# Side chain replacements in a nanobody against a Stage 0 sporulation protein A homolog

The surface this nanobody covered was built mainly from a helix and a neighboring strand, with leucines and valine lying among charged and polar side chains. It belonged to a Stage 0 sporulation protein A homolog from Bacillota, and the sequence used may represent a single domain.

Target sequence: MNILLIDDHSLFSESLALAIKQFDEIDKLTVINTEQEFKCLQNKYGLDLFDIVLLDINLDKNFSSDGFDIAKKMIVKYPSIKIILLTGYDLPVYQYEAKRIGIKGFVNKNIDCISLINIIKKIIEGGDHFSTNIVFADLLTEREKEILSLLGKGERRKNIAKTIYISERTLTNHIQNILEKLEVDSTIKAIIKAQKLGYIK

Starting nanobody: EVQLVESGGGLVQPGGSLTLSCAASGFVGLARSMAWYRQAPGKKRELVAGILSGDVTIYMDSVKGRFTISRDNAKNSVYLQMNSLRAEDTAVYYCAALGTVDNEADLYWGQGTLVTVSS

Co-folded model of the target and the binder:
Amino acid sequence: MNILLIDDHSLFSESLALAIKQFDEIDKLTVINTEQEFKCLQNKYGLDLFDIVLLDINLDKNFSSDGFDIAKKMIVKYPSIKIILLTGYDLPVYQYEAKRIGIKGFVNKNIDCISLINIIKKIIEGGDHFSTNIVFADLLTEREKEILSLLGKGERRKNIAKTIYISERTLTNHIQNILEKLEVDSTIKAIIKAQKLGYIK
Amino acid sequence: EVQLVESGGGLVQPGGSLTLSCAASGFVGLARSMAWYRQAPGKKRELVAGILSGDVTIYMDSVKGRFTISRDNAKNSVYLQMNSLRAEDTAVYYCAALGTVDNEADLYWGQGTLVTVSS
């Protein structure tokens, strides 16, 4: 299998490259650490030759966009491309959004190499890999997420309604929908559950 | 053309020492990292030691304290000092380098050198 690794952390990308090449299943491993290298690779060859793209979410050292935005663009240009996002942090809401746009895997950087290879094989065969918490992240609309974020900051309902340009009655209806979707009976419980699921800080 | 030329393999008795060397050429600049892998008959290939950017070294557990990886950037070369050799260290040892050719960073391999540890 042919793998593209995009990560601007050279020690991580180098150590992962050395570890992965122990496995006979890997025919080619191409490592990209900068946006210029990525652009040159795309312009010269395209990305069709790769079976899997391993893409770090955090690319802000050497890239103008984060890995999530780069993945969106790649899927538009290469609809059949299979992307695994690598992250230092697992937040369920990011996994839900990744799955929605067509990313095939969401993997913590702490993963061992054998487990990573098994996930790659599963995805090549048409599977995916996300955490079990993604079901909860599917429940809320963008407006509901915005309201929860403001509630979690301690904003009063009157101020929230003003901030997002809706009536207090409309806000109350959104909050009731949030409570029902999260299966909780109070705003305090909704905020706690939303923090646990990664909807808010 | 990328070339990795290994040397220093051979027959040695248990408890003995060998130094493997590997010279890399054909990259744009220096190799980013260099490593030694080994493959014994009937076994899968395994990473023995690597030297990364900033001279950060990694070793497999069974060789820690016995093997030392080093590099000479002026020669674009990597070395593996193998001490206290054991029969289980018998394998073909491969040099590898992660380096850039035509704006593409890939891992390149040498041809291998045989190390035999036998009385």

All structures and binding outcomes described here were predicted by computer, not measured at the bench. Each round compared a variant with the working design, the best one up to that point. Residues are numbered sequentially along each chain, not by an antibody scheme.

## Round 1: p.Leu52Asn

Against the starting design, p.Leu52Asn was predicted to bind far more weakly. The binder's Leu52, in CDR2, had rested against Leu11, Glu14, Ser15 and Leu18 on the target helix. With asparagine there, no reliable binding arrangement emerged. Asparagine is close to leucine in size but polar, so it was probably a poor cover for the target's leucines.

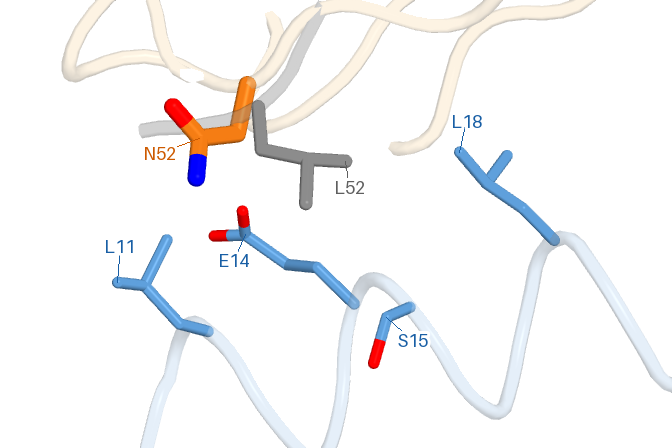
p.Leu52Asn overlaid on the earlier pose, with the old side chain in gray, the new one in orange, and target Leu11, Glu14, Ser15 and Leu18 in blue. In every panel, a dashed line is a polar contact in that particular model; the text counts only contacts that most of the models share.

## Round 2: p.Ala35Leu + p.Leu52Asn + p.Leu98Lys

The p.Ala35Leu + p.Leu52Asn + p.Leu98Lys variant lost a great deal of predicted affinity. All three positions had faced the helix, with Ala35 in CDR1 touching target Leu18 and Leu98 in CDR3 touching target Glu14. The variant could not be placed with confidence. Since p.Leu52Asn had been so damaging alone, the effects of the other two replacements remained unknown.

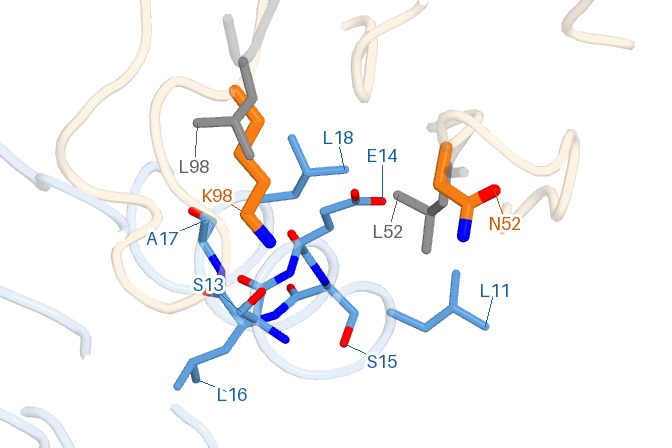
p.Leu52Asn and p.Leu98Lys overlaid on the earlier pose, near target residues including Leu11, Glu14, Ala17 and Leu18.

## Round 3: p.Ala31Ile

Following p.Ala31Ile, the modelled complex was far more stable, and this variant became the working design. Neither alanine nor isoleucine at this CDR1 position made lasting contact with the target, but the interface changed elsewhere. Binder Ser33 gained a hydrogen bond to target Glu14 and contact with Leu18, while binder Leu98 reached target Ala17.

In exchange, binder Arg32 lost its hydrogen bond to target Asn33 and its salt bridge with Glu37, and binder Arg45 lost a hydrogen bond to the backbone of target Lys21. The larger, branched side chain may have acted indirectly, settling CDR1 into a shape better suited to the helix.

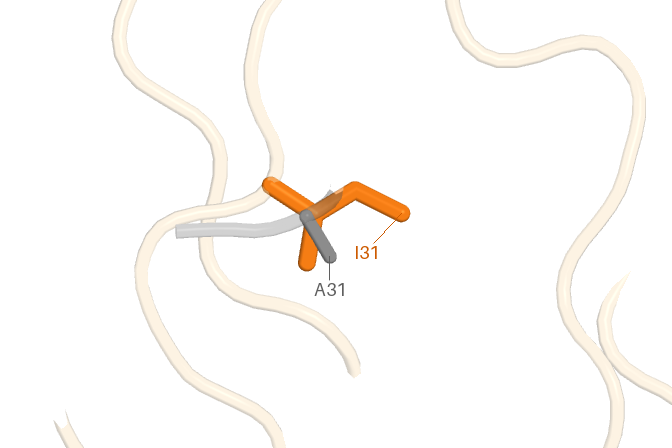
p.Ala31Ile, with the old binder overlaid on the new pose and no target residue near enough to draw.

## Round 4: p.Leu98His

Due to p.Leu98His, the predicted interaction was severely undermined. In the working design, Leu98 lay against target Glu14, Ala17 and Leu18, whereas the histidine variant had no dependable pose. A flat, polar ring probably could not match leucine's fit on this largely nonpolar patch.

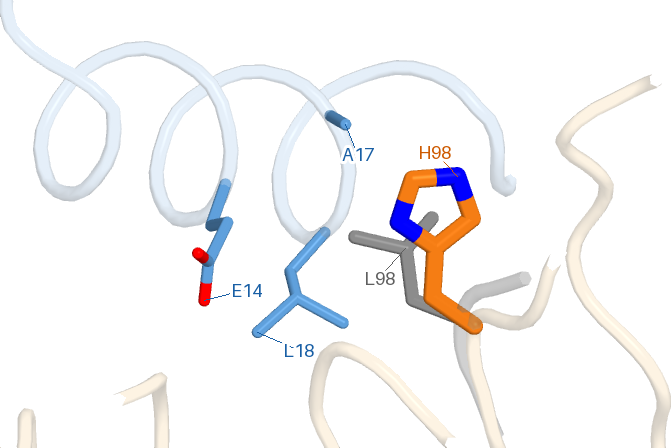
p.Leu98His overlaid on the earlier pose, beside target Glu14, Ala17 and Leu18.

## Round 5: p.Leu98His + p.Asp102Val + p.Leu107Gln

With p.Leu98His + p.Asp102Val + p.Leu107Gln, the binder's computed hold on the target loosened sharply. Further along CDR3 from Leu98, Asp102 had only grazed target Tyr45, while Leu107 had leaned on target Lys21 and Gln22. The variant's position on the target was uncertain. Histidine alone could account for the loss, and the added replacements did not rescue it.

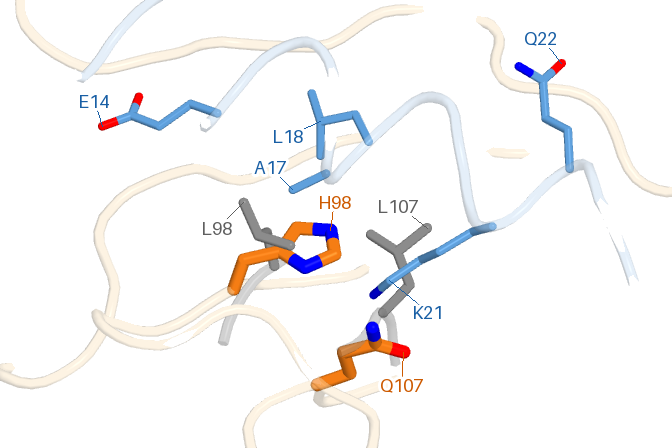
p.Leu98His and p.Leu107Gln with target Glu14, Ala17, Leu18, Lys21 and Gln22.

## Round 6: p.Ala105Lys

Compared with the working design, p.Ala105Lys gave weaker predicted binding. Ala105 in CDR3 had nestled against Leu29 of the target strand, their backbones joined by a hydrogen bond. Lysine made those contacts with target Val31 instead, adding a hydrogen bond to Asn33 and a salt bridge with Glu37.

The binder shifted as well. Its framework gained polar contacts with target Lys21, Gln22 and Asp24, but its Ser33, Leu52 and Leu98 lost their packing against target Leu18, Glu14 and Ala17, respectively. The new bonds apparently did not repay the poorer fit along the helix.

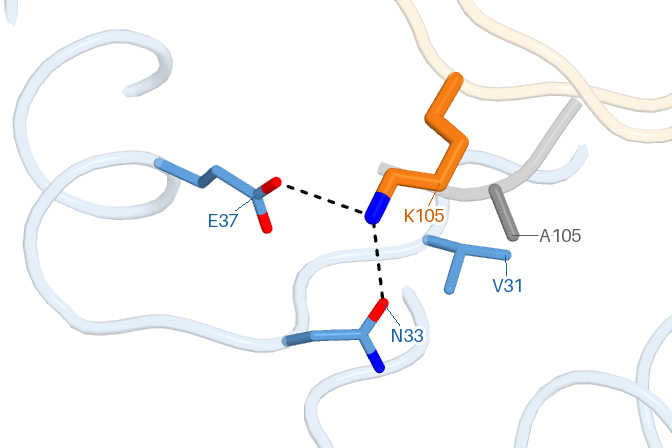
p.Ala105Lys beside target Val31, Asn33 and Glu37, with the old binder overlaid on the new pose.

## Round 7: p.Leu52Val + p.Ser53Val + p.Ile58Tyr

The p.Leu52Val + p.Ser53Val + p.Ile58Tyr variant suffered a large drop in computed affinity. Within CDR2, Leu52 had covered target Leu11 and Glu14, Ser53 had hydrogen bonded to Glu14, and Ile58 had brushed target Ser15 and Leu18. No convincing complex emerged afterward. Shorter reach at 52, the missing hydroxyl at 53 and extra bulk at 58 were all possible causes.

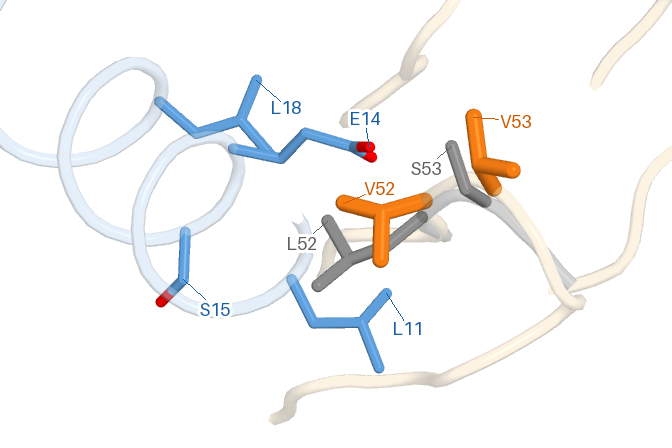
p.Leu52Val and p.Ser53Val overlaid on the earlier pose, near target Leu11, Glu14, Ser15 and Leu18.

## Round 8: p.Ala105Glu

After p.Ala105Glu, the complex was predicted to be less stable. Glutamate gave up alanine's backbone bond and packing with target Leu29 and found no steady partner. Framework contacts rearranged around target Lys21 and Gln22, while binder Ser33 and Leu98 again let go of target Leu18 and Ala17. Both charges had now fared poorly here, suggesting that a long, charged side chain was unsuitable whatever its sign.

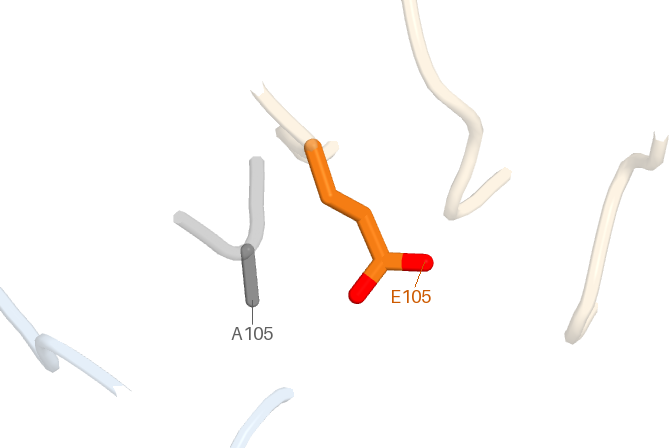
p.Ala105Glu, with the old binder overlaid on the new pose and no target residue within drawing range.

## Round 9: p.Ser53Thr

The p.Ser53Thr replacement left the modelled interaction essentially undisturbed and was not carried forward from this round. Like serine, threonine hydrogen bonded to target Glu14 through both backbone and side chain. It kept the hydroxyl, and there seemed to be room for its extra methyl group.

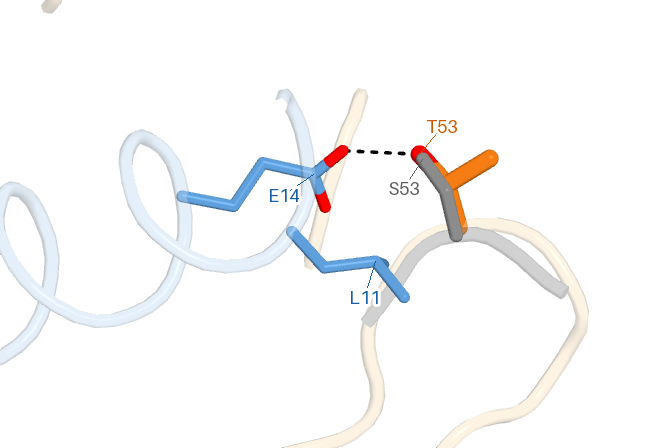
p.Ser53Thr beside target Leu11 and Glu14.

## Round 10: p.Ala105Val

With p.Ala105Val, the binder's predicted hold was about unchanged, so alanine stayed. Valine preserved the backbone bond to target Leu29 while its side chain met target Val31. Elsewhere, binder Leu47 lost contact with target Leu18. Unlike lysine and glutamate, a compact nonpolar residue appeared compatible with the existing pairing along the strand.

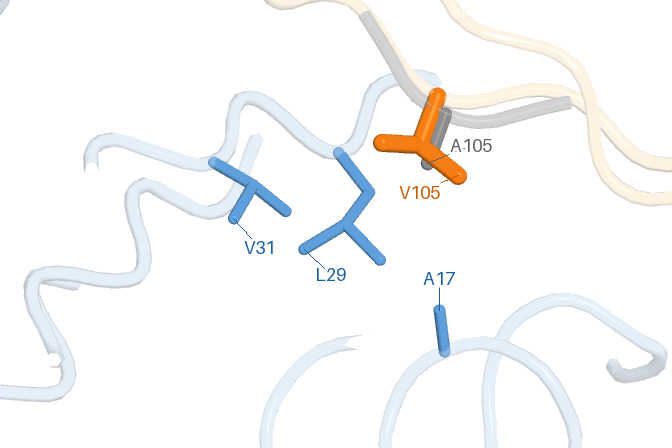
p.Ala105Val with target Ala17, Leu29 and Val31.

## Round 11: p.Ser33Asn

Relative to the working design, p.Ser33Asn was computed to bind more weakly. The binder's Ser33 had hydrogen bonded to target Glu14 and touched Leu18. Asparagine still bonded to Glu14, but packed against it in place of Leu18, and the binder moved. The larger amide may have needed more room than the original fit allowed.

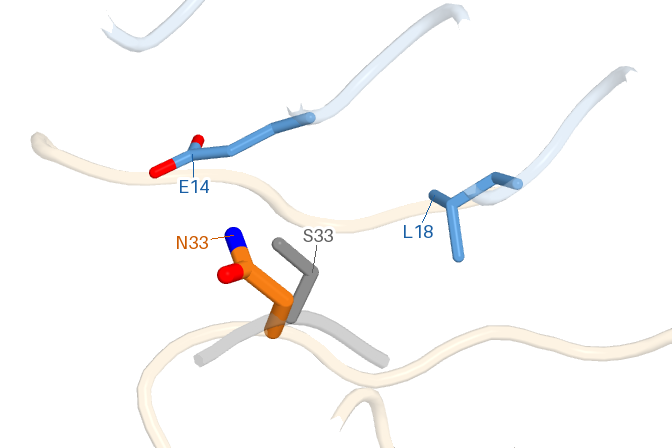
p.Ser33Asn next to target Glu14 and Leu18.

## Round 12: p.Leu98Tyr

The p.Leu98Tyr variant was predicted to lose much of its affinity. Leucine's contacts with target Glu14, Ala17 and Leu18 gave way to a complex too uncertain to interpret. Together with the histidine result, this suggested that the site suited an aliphatic side chain better than a rigid ring bearing polar atoms.

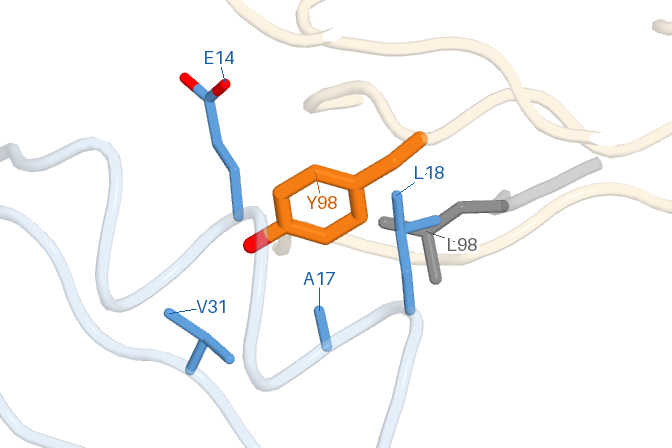
p.Leu98Tyr with target Glu14, Ala17, Leu18 and Val31.

## Round 13: p.Gly29Glu + p.Ser53Thr + p.Gly99Thr

Following p.Gly29Glu + p.Ser53Thr + p.Gly99Thr, the modelled complex was more stable, and all three replacements entered the working design. Thr53 retained the hydrogen bonds to target Glu14. Binder positions 29 in CDR1 and 99 in CDR3 had no persistent target contact before or after, so the contacts did not explain the gain.

Replacing flexible glycines may have steadied the loops, which would fit the neutral result for p.Ser53Thr alone. Neither glycine replacement was tested separately, however.

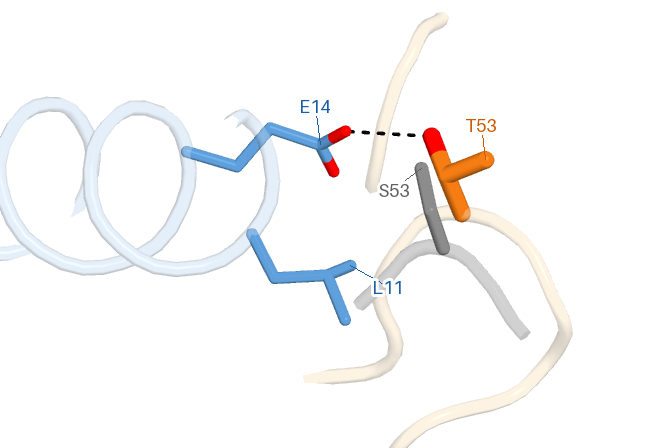
p.Ser53Thr, one of this round's replacements, with target Leu11 and Glu14.

## Round 14: p.Asp106Asn

Under p.Asp106Asn, the predicted interaction was about as strong as before, and aspartate was retained. Asp106 in CDR3 had formed a salt bridge with target Lys21, which the neutral asparagine scarcely reached. That bridge probably contributed little, as often happens where water competes for surface charges.

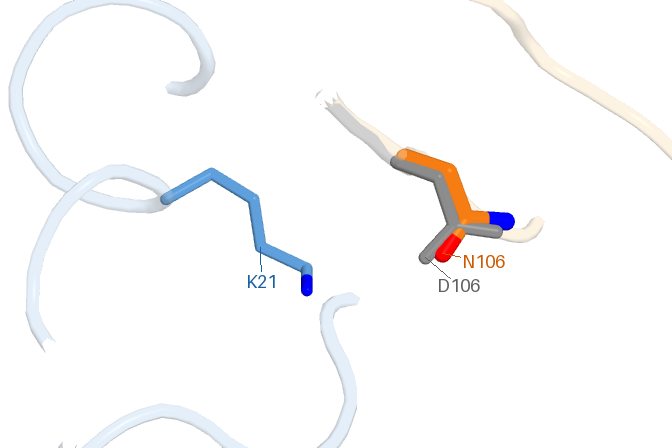
p.Asp106Asn beside target Lys21.

## Round 15: p.Glu104Met

With p.Glu104Met, the binder's modelled hold loosened. Both side chains at this CDR3 position lay against target Lys28, so the contacts alone offered no explanation. Glutamate may have benefited from a general attraction to the lysine, or been better suited to the surrounding water.

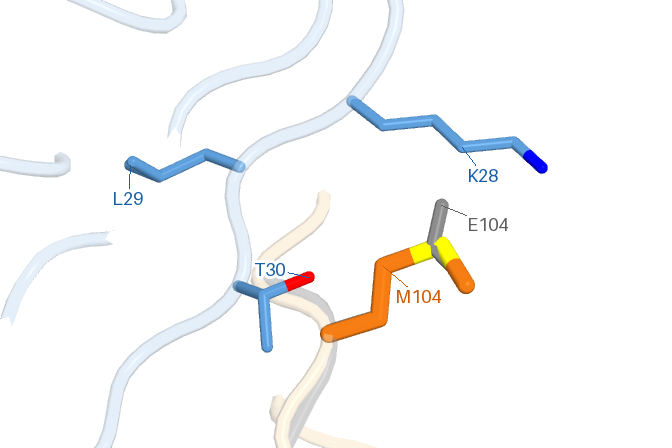
p.Glu104Met alongside target Lys28, Leu29 and Thr30.

## Round 16: p.Ile58Lys

Set against the working design, p.Ile58Lys was roughly equivalent in predicted binding and was not adopted. Binder Ile58 had rested on target Ser15, whereas lysine only skimmed it. Tolerance of such different chemistry suggested a minor role at the rim of the interface.

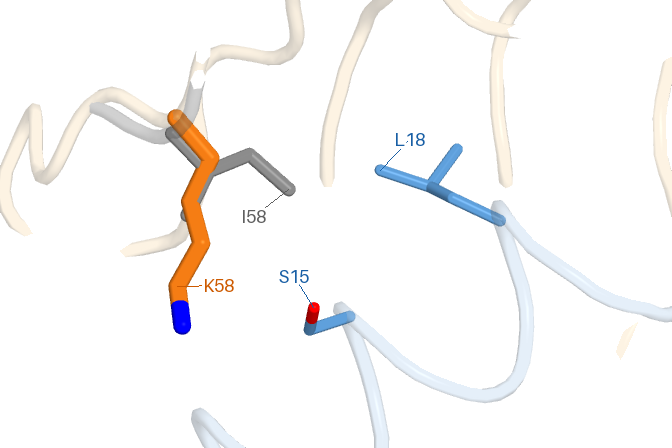
p.Ile58Lys near target Ser15 and Leu18.

## Round 17: p.Ala35Tyr

The p.Ala35Tyr variant lost predicted affinity by a wide margin. Tyrosine touched target Leu18 as alanine had, but the surrounding contacts changed. Binder Tyr37 and Arg45 lost their hydrogen bonds to the backbones of target Leu18 and Gln22, respectively, and binder Leu47 came away from Leu18.

Binder Tyr37 and Leu107 did gain packing against Leu18, and Tyr37 formed a hydrogen bond to target Gln22. Even so, the large ring probably crowded a spot where alanine had let the framework sit close.

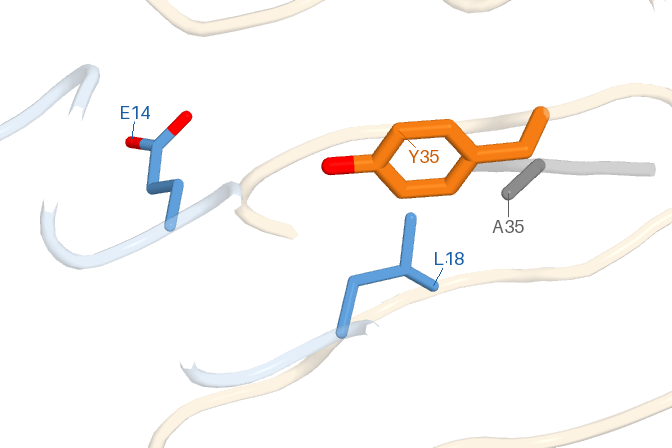
p.Ala35Tyr with target Glu14 and Leu18.

## The final design

The best design overall carried p.Gly29Glu + p.Ala31Ile + p.Ser53Thr + p.Gly99Thr. It was predicted to bind far better than the starting nanobody, and its interface was modelled with confidence.

Final nanobody: EVQLVESGGGLVQPGGSLTLSCAASGFVELIRSMAWYRQAPGKKRELVAGILTGDVTIYMDSVKGRFTISRDNAKNSVYLQMNSLRAEDTAVYYCAALTTVDNEADLYWGQGTLVTVSS

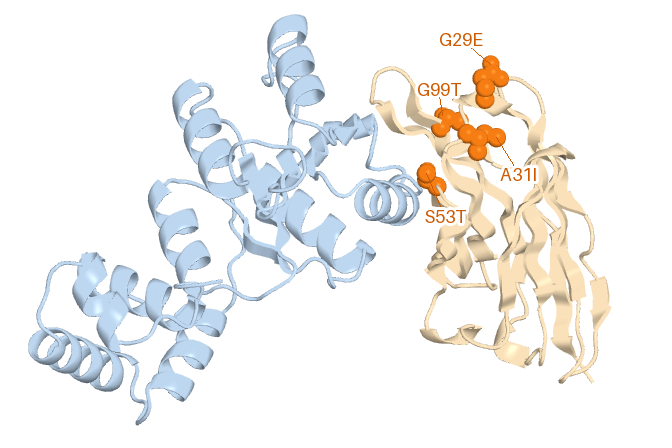
The whole final complex, with the target in pale blue, the binder in pale orange, and side chains that differ from the start as orange spheres.

## What this target wants from a binder

On the target helix, the predictions favored close nonpolar packing, with binder Leu52 over Leu11 and Glu14, binder Leu98 over Glu14, Ala17 and Leu18, and a small alanine at 35 against Leu18. Either serine or threonine at binder position 53 supplied hydrogen bonds to target Glu14. The binder's Tyr37, Arg45, Leu47, Leu107 and Trp109 covered the stretch from target Leu18 to Gln22, though none was varied alone.

Along the target strand, the preferred design paired backbone to backbone, binder Asn103 with Val31 and binder Ala105 with Leu29. Alanine or valine suited position 105, and glutamate outperformed methionine at 104, while 58 and 106 each tolerated a change of charge. Away from direct contact, the predictions favored isoleucine at binder position 31, and Glu29 and Thr99 in combination with Thr53.

The replacements to avoid, according to these predictions, were asparagine at binder position 33 or 52, histidine or tyrosine at 98, a bulky ring at 35, and a long, charged side chain at 105.